Mutations at the interface of a minibinder and a DUF4176 protein

The target was the DUF4176 domain-containing protein from Eubacteriales.

Target sequence: MVMNKKIEQLLPIGTVVRIKGAKKRIMIHGIMIKIGDTNYDYAGVLYPEGLLGTESQIAFQAEDIDKIDFIGFIDAERQAFIAEQVIKQESEESNE

Starting binder sequence: SWRDLEFTPEEQEVLERFRRAEQRYLAQVAAALGGGAEPEVTEELLEAEVASQRVYVEAKRRARQ

Backbone model:
Amino acid sequence: MVMNKKIEQLLPIGTVVRIKGAKKRIMIHGIMIKIGDTNYDYAGVLYPEGLLGTESQIAFQAEDIDKIDFIGFIDAERQAFIAEQVIKQESEESNE
Amino acid sequence: SWRDLEFTPEEQEVLERFRRAEQRYLAQVAAALGGGAEPEVTEELLEAEVASQRVYVEAKRRARQ
């Protein structure tokens, strides 16, 4: 599996970032996104407009982020969800 | 379930450090809405979050044993 950022280091959904080459800020609304054969760290929408239609979504990698303007909501439920994804990835790698 | 996870005393200290860092950050957000300085996502906050995340991974591993 090819993923540019370790799962435990992914930013939470709701995070607002500045991305290389874009003038508008992006709010992350998805993580670990697969489009066709390509894995992306994130999917997001324009901030503050949000989802204007399916064509307004942007997929990107963690290395594309220049700055984090706002970090999204983090609670026990989110942390446990990410931890489960880490363990799943470790299990898949062991069974290869 | 995330509600059933148990943490050691050392792990609880890591989680509490993150909670305090997050509380300070959220106070900055509230102040910015009232005309104060813009909030900053600091390296300290990000590092504390990563440490918190690693505690959850370890606790989840123990729960699966």
């Amino acid at each position: 599996m090819v993923m540019n950022k370790k799962i435990e280091q992914l930013l939470p959904i709701g995070t607002v970032v500045r991305i290389k080459g874009a003038k508008k800020r992006i709010m992350i609304h998805g993580i670990m996104i697969k489009i066709g054969d390509t894995n992306y760290d994130y999917a997001g929408v324009l901030y503050p407009e949000g989802l204007l239609g399916t064509e307004s979504q942007i997929a990107f990698q963690a290395e594309d982020i220049d700055k984090i303007d706002f970090i999204g909501f983090i609670d026990a439920e989110r942390q446990a969800f990410i931890a489960e994804q880490v363990i799943k990835q470790e299990s898949e790698e062991s069974n290869e | 379930s995330w509600r059933d996870l148990e943490f050691t005393p050392e792990e609880q200290e890591v989680l509490e450090r993150f909670r305090r860092a997050e509380q300070r950050y959220l106070a900055q957000v509230a102040a910015a809405l009232g005309g104060g300085a813009e909030p900053e996502v600091t390296e300290e906050l990000l590092e504390a979050e990563v440490a918190s995340q690693r505690v959850y991974v370890e606790a989840k591993r123990r729960a699966r044993q």

All structures and binding outcomes described here were computed predictions, not measurements.

Round 1. E49D+Q53D+R64L altered the binder's second helix. E49 had formed a salt bridge with target R78, Q53 had rested against target E8, Q79 and I82, and R64 had paired with target E84. The mutations left the binder's predicted hold far looser than at the start. D49 kept its salt bridge, but D53 abandoned target E8 and I82 for R78, and L64 retained only target I87. The lost packing and ion pair may both have mattered.

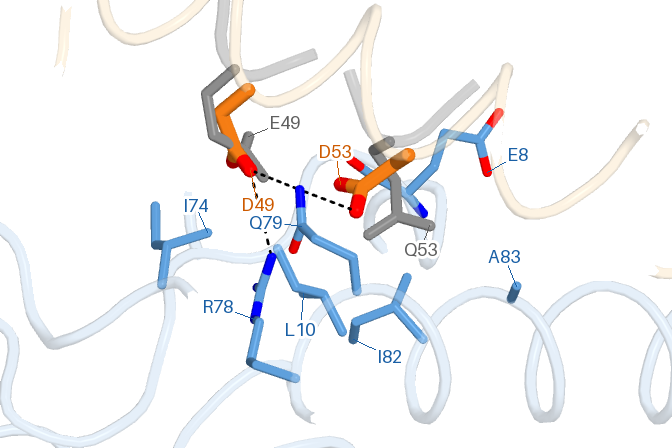
Q53D and E49D near target R78, Q79 and I82, with old side chains gray, new ones orange and target residues blue. Here and below, any dashes link polar atoms that lie close in one sampled model; a bond that most other predictions lack is treated as absent in the text.

Round 2. T42S+E49I replaced a threonine without steady target contact and the glutamate that met target I74, R78 and Q79. The computed binding call was a gain, and this variant became the current lead. S42 stayed off the interface, while I49 lay against target I71 and I74, and binder R54 paired with target E8. Covering two nonpolar loop residues probably outweighed the surrendered polar bonds.

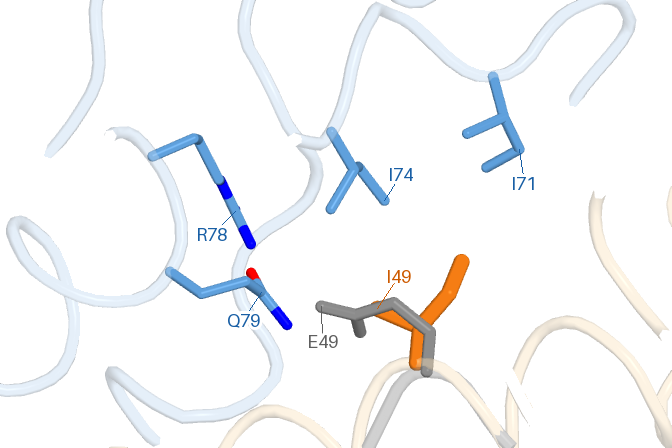
E49I beside target I71, I74, R78 and Q79.

Round 3. E22V+Q53N+Y56V shortened three side chains. E22, in the first helix, had grazed target I74, Q53 had met target E8, Q79 and I82, and Y56, in the second helix, had covered target A76, Q79 and A80. In silico, affinity declined sharply relative to the current lead. N53 kept target I82 and a bond to the Q79 backbone, but V56 reached only target A83. Uncovering the target's helical face was a likely cost.

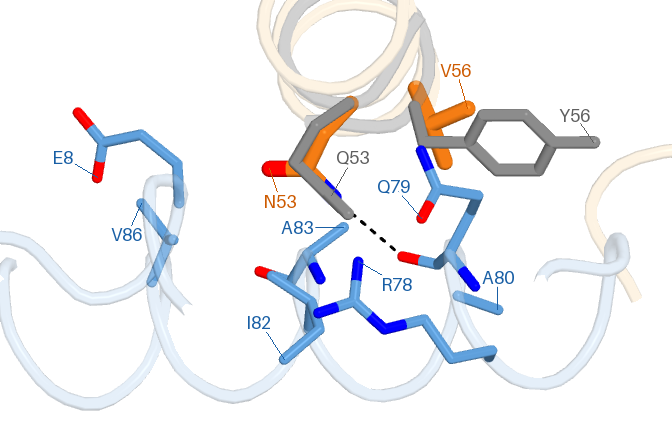
Q53N and Y56V facing target Q79, A80, I82 and A83.

Round 4. L46I+E47H+Y56Q changed a leucine touching target I68, a glutamate with no steady partner, and the tyrosine over target A76, Q79 and A80. The combination made predicted binding much weaker. The binder could not be placed reliably on the target, so no contacts were available to explain the loss.

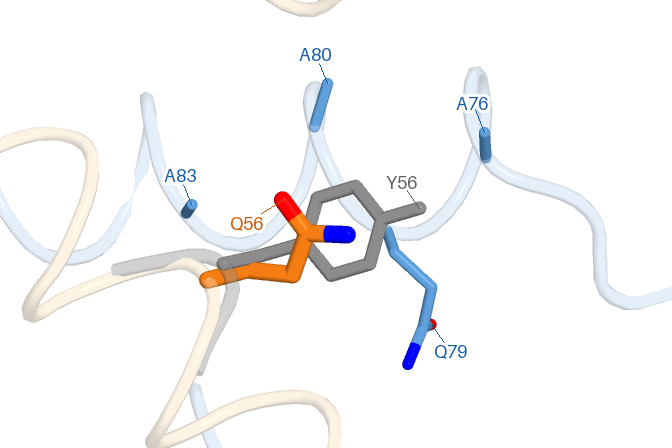
Y56Q with target A76, Q79, A80 and A83.

Round 5. S52A+K60T+R61F replaced a serine hydrogen-bonded to target Q79 and two basic residues lying on target I87, of which R61 also paired with target E90. Relative to the current lead, the modelled interaction was weaker. T60 still touched target I87, but A52 and F61 only brushed their partners. The missing hydrogen bond and salt bridge plausibly accounted for the decline.

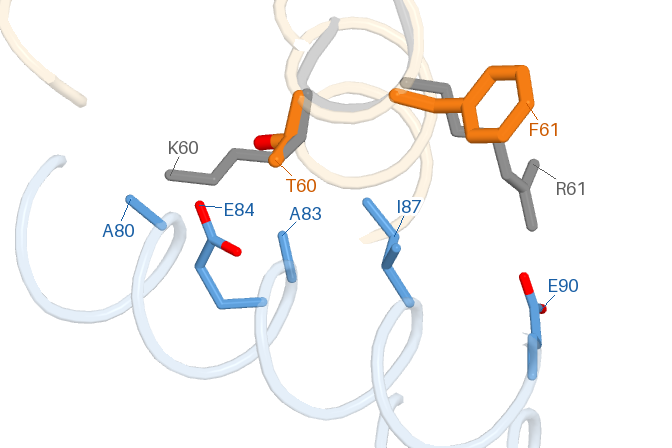
K60T and R61F near target E84, I87 and E90.

Round 6. V41A+E47M+Y56H involved a valine on target I68 and I71, the unengaged E47, and the tyrosine on the target helix. With these mutations, predicted affinity slipped. A41 kept both partners and M47 found none, while H56 touched only target Q79. The smaller, more polar ring seemed a poorer cover for target A76 and A80.

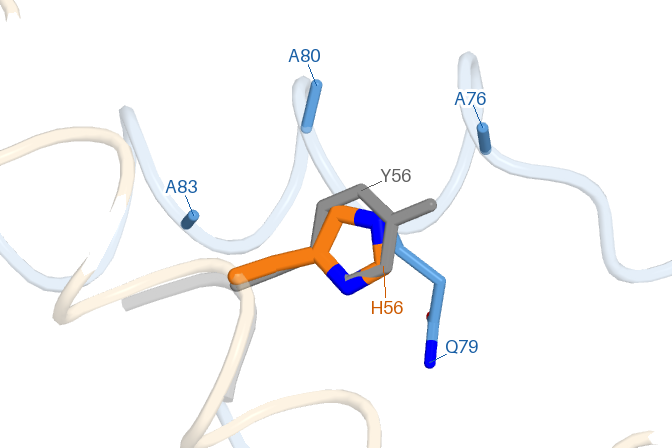
Y56H opposite target A76, Q79 and A80.

Round 7. V41F+Q53N enlarged the residue on target I68 and I71 and shortened the amide that bonded to the backbone of target Q79. The pair left the computed hold looser than the current lead's. F41 kept both partners, but binder L46 lost target I68, and N53 touched only target I82. Either crowding by the ring or the missing hydrogen bond could have been responsible.

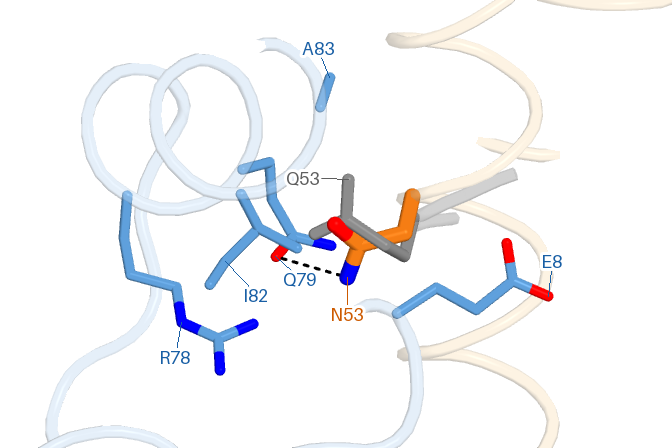
Q53N among target E8, Q79 and I82.

Round 8. F18D+E43N+E47R replaced a first-helix phenylalanine resting on target I74 and two glutamates outside the interface. The prediction was for essentially no change in binding, and the current lead was retained. None of the new residues made steady contact, which suggested that the F18 contact contributed little.

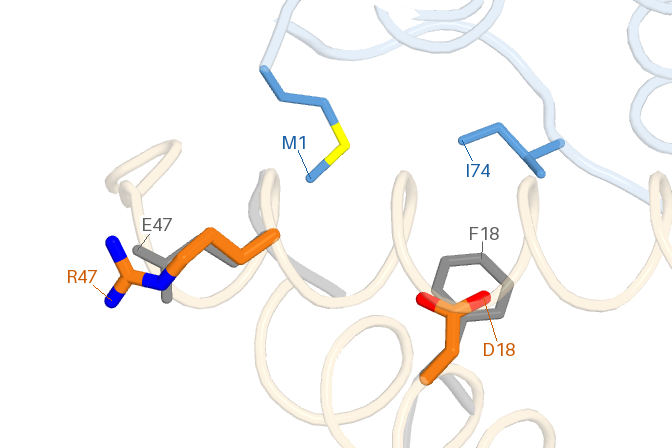
F18D and E47R with target M1 and I74.

Round 9. E22R+Q53N+K60I changed the glutamate grazing target I74, the glutamine on target E8, Q79 and I82, and the lysine on target I87. In silico, affinity improved, and all three mutations were carried forward. R22 reached target F73, I60 spanned target E84 and I87, and N53 held target I82 and the Q79 backbone. Added packing at 22 and 60 was a plausible cause. Q53N had now accompanied both losses and a gain, leaving its own effect unresolved.

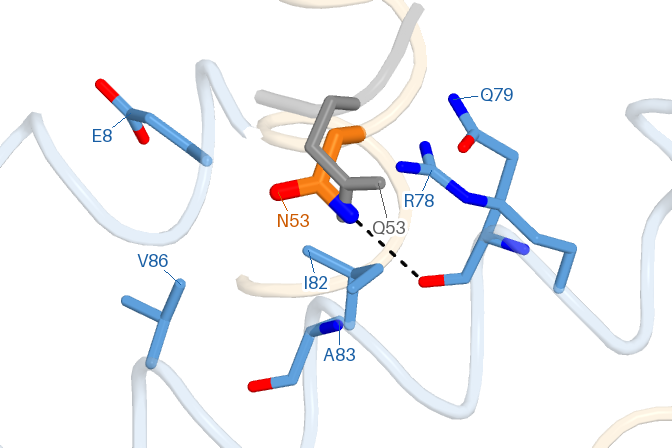
Q53N beside target E8, Q79, I82 and V86.

Round 10. R54Y+Y56Q+R64H replaced the arginines paired with target E8 and E84, along with the tyrosine over target A76, Q79 and A80. These mutations made modelled binding far weaker. Y54 hydrogen-bonded to target E8, Q56 lost target A76, and H64 had no steady partner. Removing two positive charges from beside acidic residues probably compounded the loss of the ring at 56.

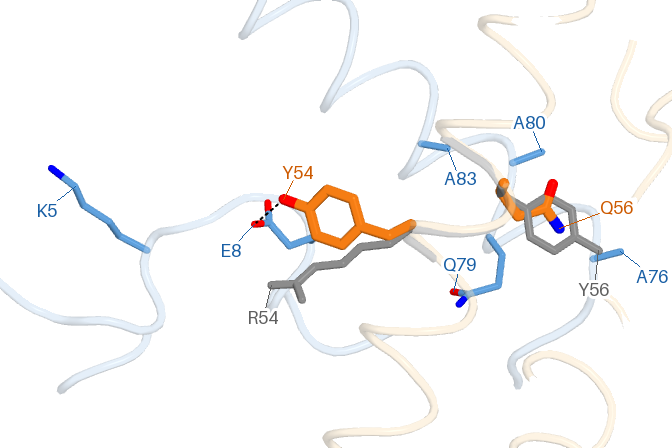
Y56Q and R54Y near target K5, E8, A76, Q79 and A80.

Round 11. Y25R+Y56S+R61K altered both helices. Y25 had lain on target F70 and bonded to the I71 backbone, Y56 had covered the target helix, and R61 had paired with target E90. Relative to the current lead, the predicted interaction was much weaker. No dependable bound arrangement emerged, so blaming the two missing aromatic rings remained conjecture.

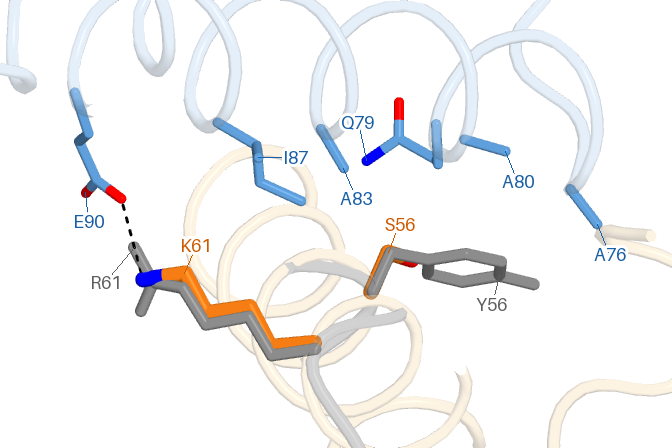
Y56S and R61K with target A76, A80, I87 and E90.

Round 12. S52A+N53Q+Y56F changed three neighbours of target Q79, the first two hydrogen-bonded to it. With these in place, expected affinity slipped. F56 kept the tyrosine's partners and Q53 bonded to target Q79, but A52 scarcely reached it, and binder I49 lost its backbone hydrogen bond there. The serine hydroxyl may have mattered, as in round 5, although the tyrosine hydroxyl had gone too.

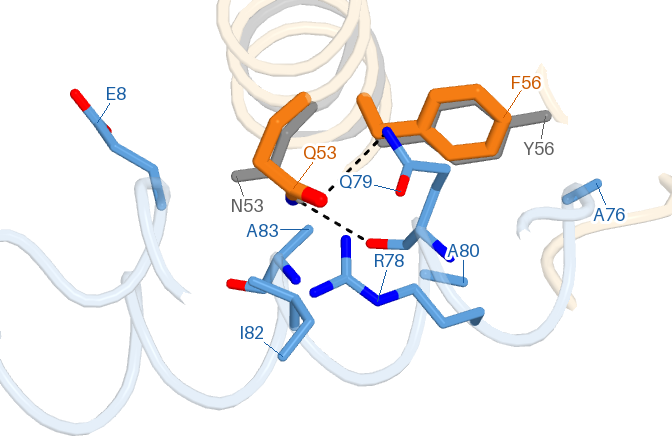
N53Q and Y56F around target A76, Q79, A80 and I82.

Round 13. R22F+V41I+I49W modified residues facing target F73, I68 and I71, and I74 and Q79, respectively. They left the modelled hold far looser. F22 shifted to target I71 and I74, I41 kept its partners, and W49 reached target L11 and P12 as well as I74. Binder V50, N53 and R54 all lost packing contacts, suggesting that the bulky indole displaced the neighbouring stretch of helix.

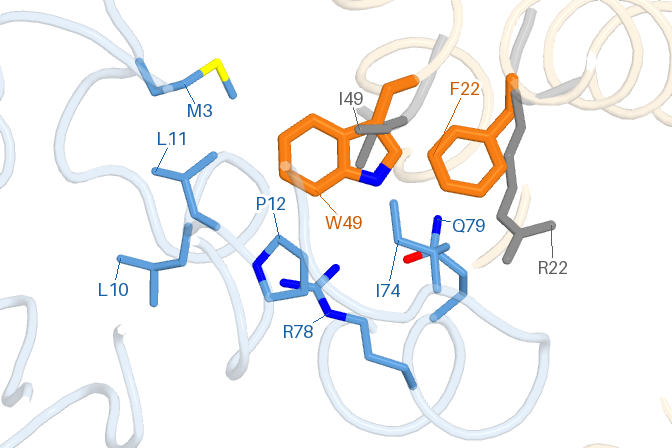
I49W and R22F near target L11, P12 and I74.

Round 14. F18Q+I60H+R64V replaced the ring on target I74, the isoleucine across target E84 and I87, and the arginine paired with target E84. The computed binding call was a large loss. Q18 hardly met the target, H60 kept both neighbours, and V64 made no steady contact. Since F18 had seemed dispensable in round 8, the broken salt bridge and greater polarity at 60 were likelier causes.

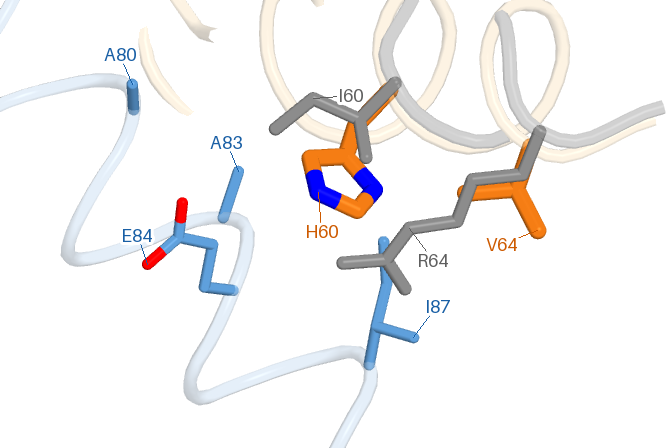
I60H and R64V beside target E84 and I87.

Round 15. L33G+L45H+I49M changed a loop leucine with no steady target contact, a second-helix leucine skimming target I71, and the isoleucine on target I74 and Q79. In silico, affinity improved, making this variant the current lead. G33 stayed free, H45 settled on target I71, and M49 kept the isoleucine's contacts. Binder R22 now bonded to the backbone of target I71 and G72, and binder L26 replaced Y25 on target F70, while binder V41 disengaged. The binder may have seated better on the target loop, though no single mutation could be credited.

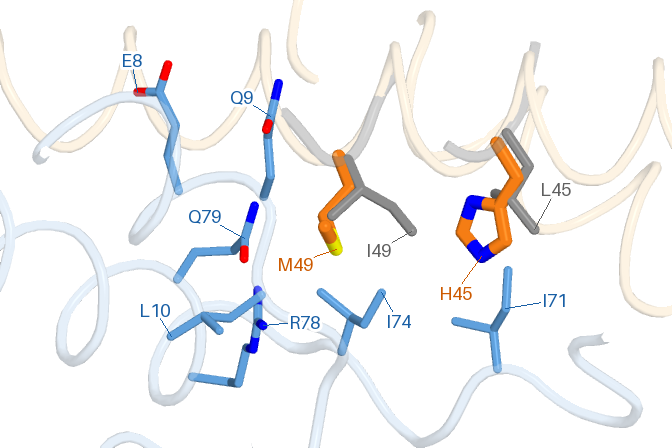
I49M and L45H near target I71, I74 and Q79.

Round 16. R22S+V29S+Y56F replaced the arginine bonded to target I71 and G72, a first-helix valine on target F70, and the tyrosine on the target helix. The set made predicted binding much weaker. F56 preserved its packing, but neither serine held the target, and binder L26, G35 and H45 also lost contacts. The damage appeared to centre on the target's strand and adjoining loop.

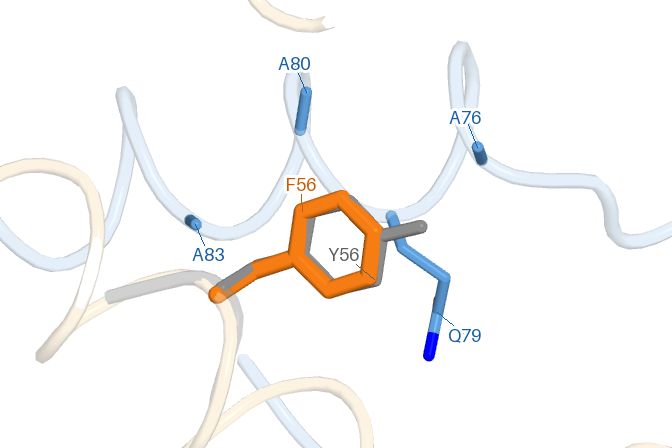
Y56F over target A76, Q79, A80 and A83.

Round 17. R22S+G35P changed the same arginine and a loop glycine that made a backbone hydrogen bond with target K67. Relative to the current lead, the computed interaction was weaker. Neither new residue made steady contact, and binder L26 and H45 again disengaged. Serine was presumably too short to reach the target backbone, while proline, rigid and lacking an amide hydrogen, may have disrupted the loop's bond.

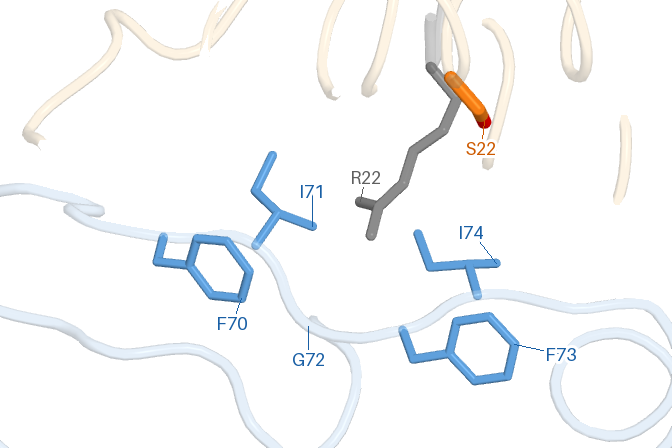
R22S facing target F70, I71, G72 and F73.

The best design came from round 15. It carried E22R+L33G+T42S+L45H+E49M+Q53N+K60I and was predicted to bind far better than the starting binder, with a confidently modelled interface.

Final binder sequence: SWRDLEFTPEEQEVLERFRRARQRYLAQVAAAGGGGAEPEVSEEHLEAMVASNRVYVEAIRRARQ

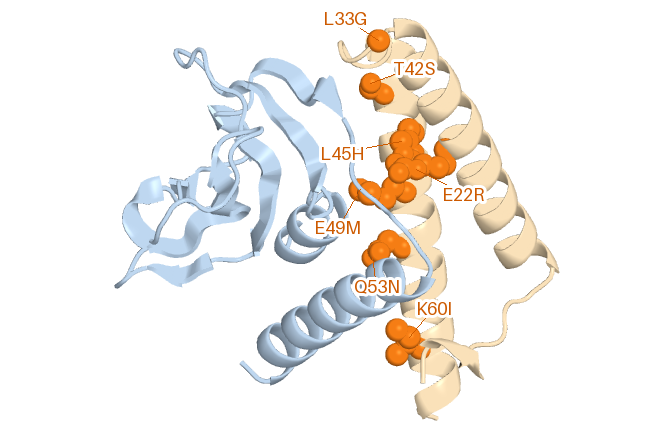
The final complex, with the target pale blue, the binder pale orange and side chains that differ from the start as orange spheres.

Along the target's strand and loop, from K67 to I74, the predictions favored nonpolar cover combined with backbone hydrogen bonds. On the binder, this meant methionine or isoleucine at 49 against target I74, H45 against target I71, and L26 and V29 against target F70, with R22, Y25 and G35 supplying the bonds.

Along the target helix from A76 to E90, they favored binder tyrosine at 56 over the alanines, serine at 52 and an amide at 53 for target Q79, and aliphatic residues at 57 and 60 for target I87. Binder arginines at 54, 61 and 64 complemented target E8, E90 and E84, respectively.

The predictions disfavored designs with acidic or very bulky residues at 49, serine at 22, alanine at 52, or no arginine at 64. Every design that replaced Y56 also fared worse. Because mutations always came in groups, these preferences remained inferences from combinations.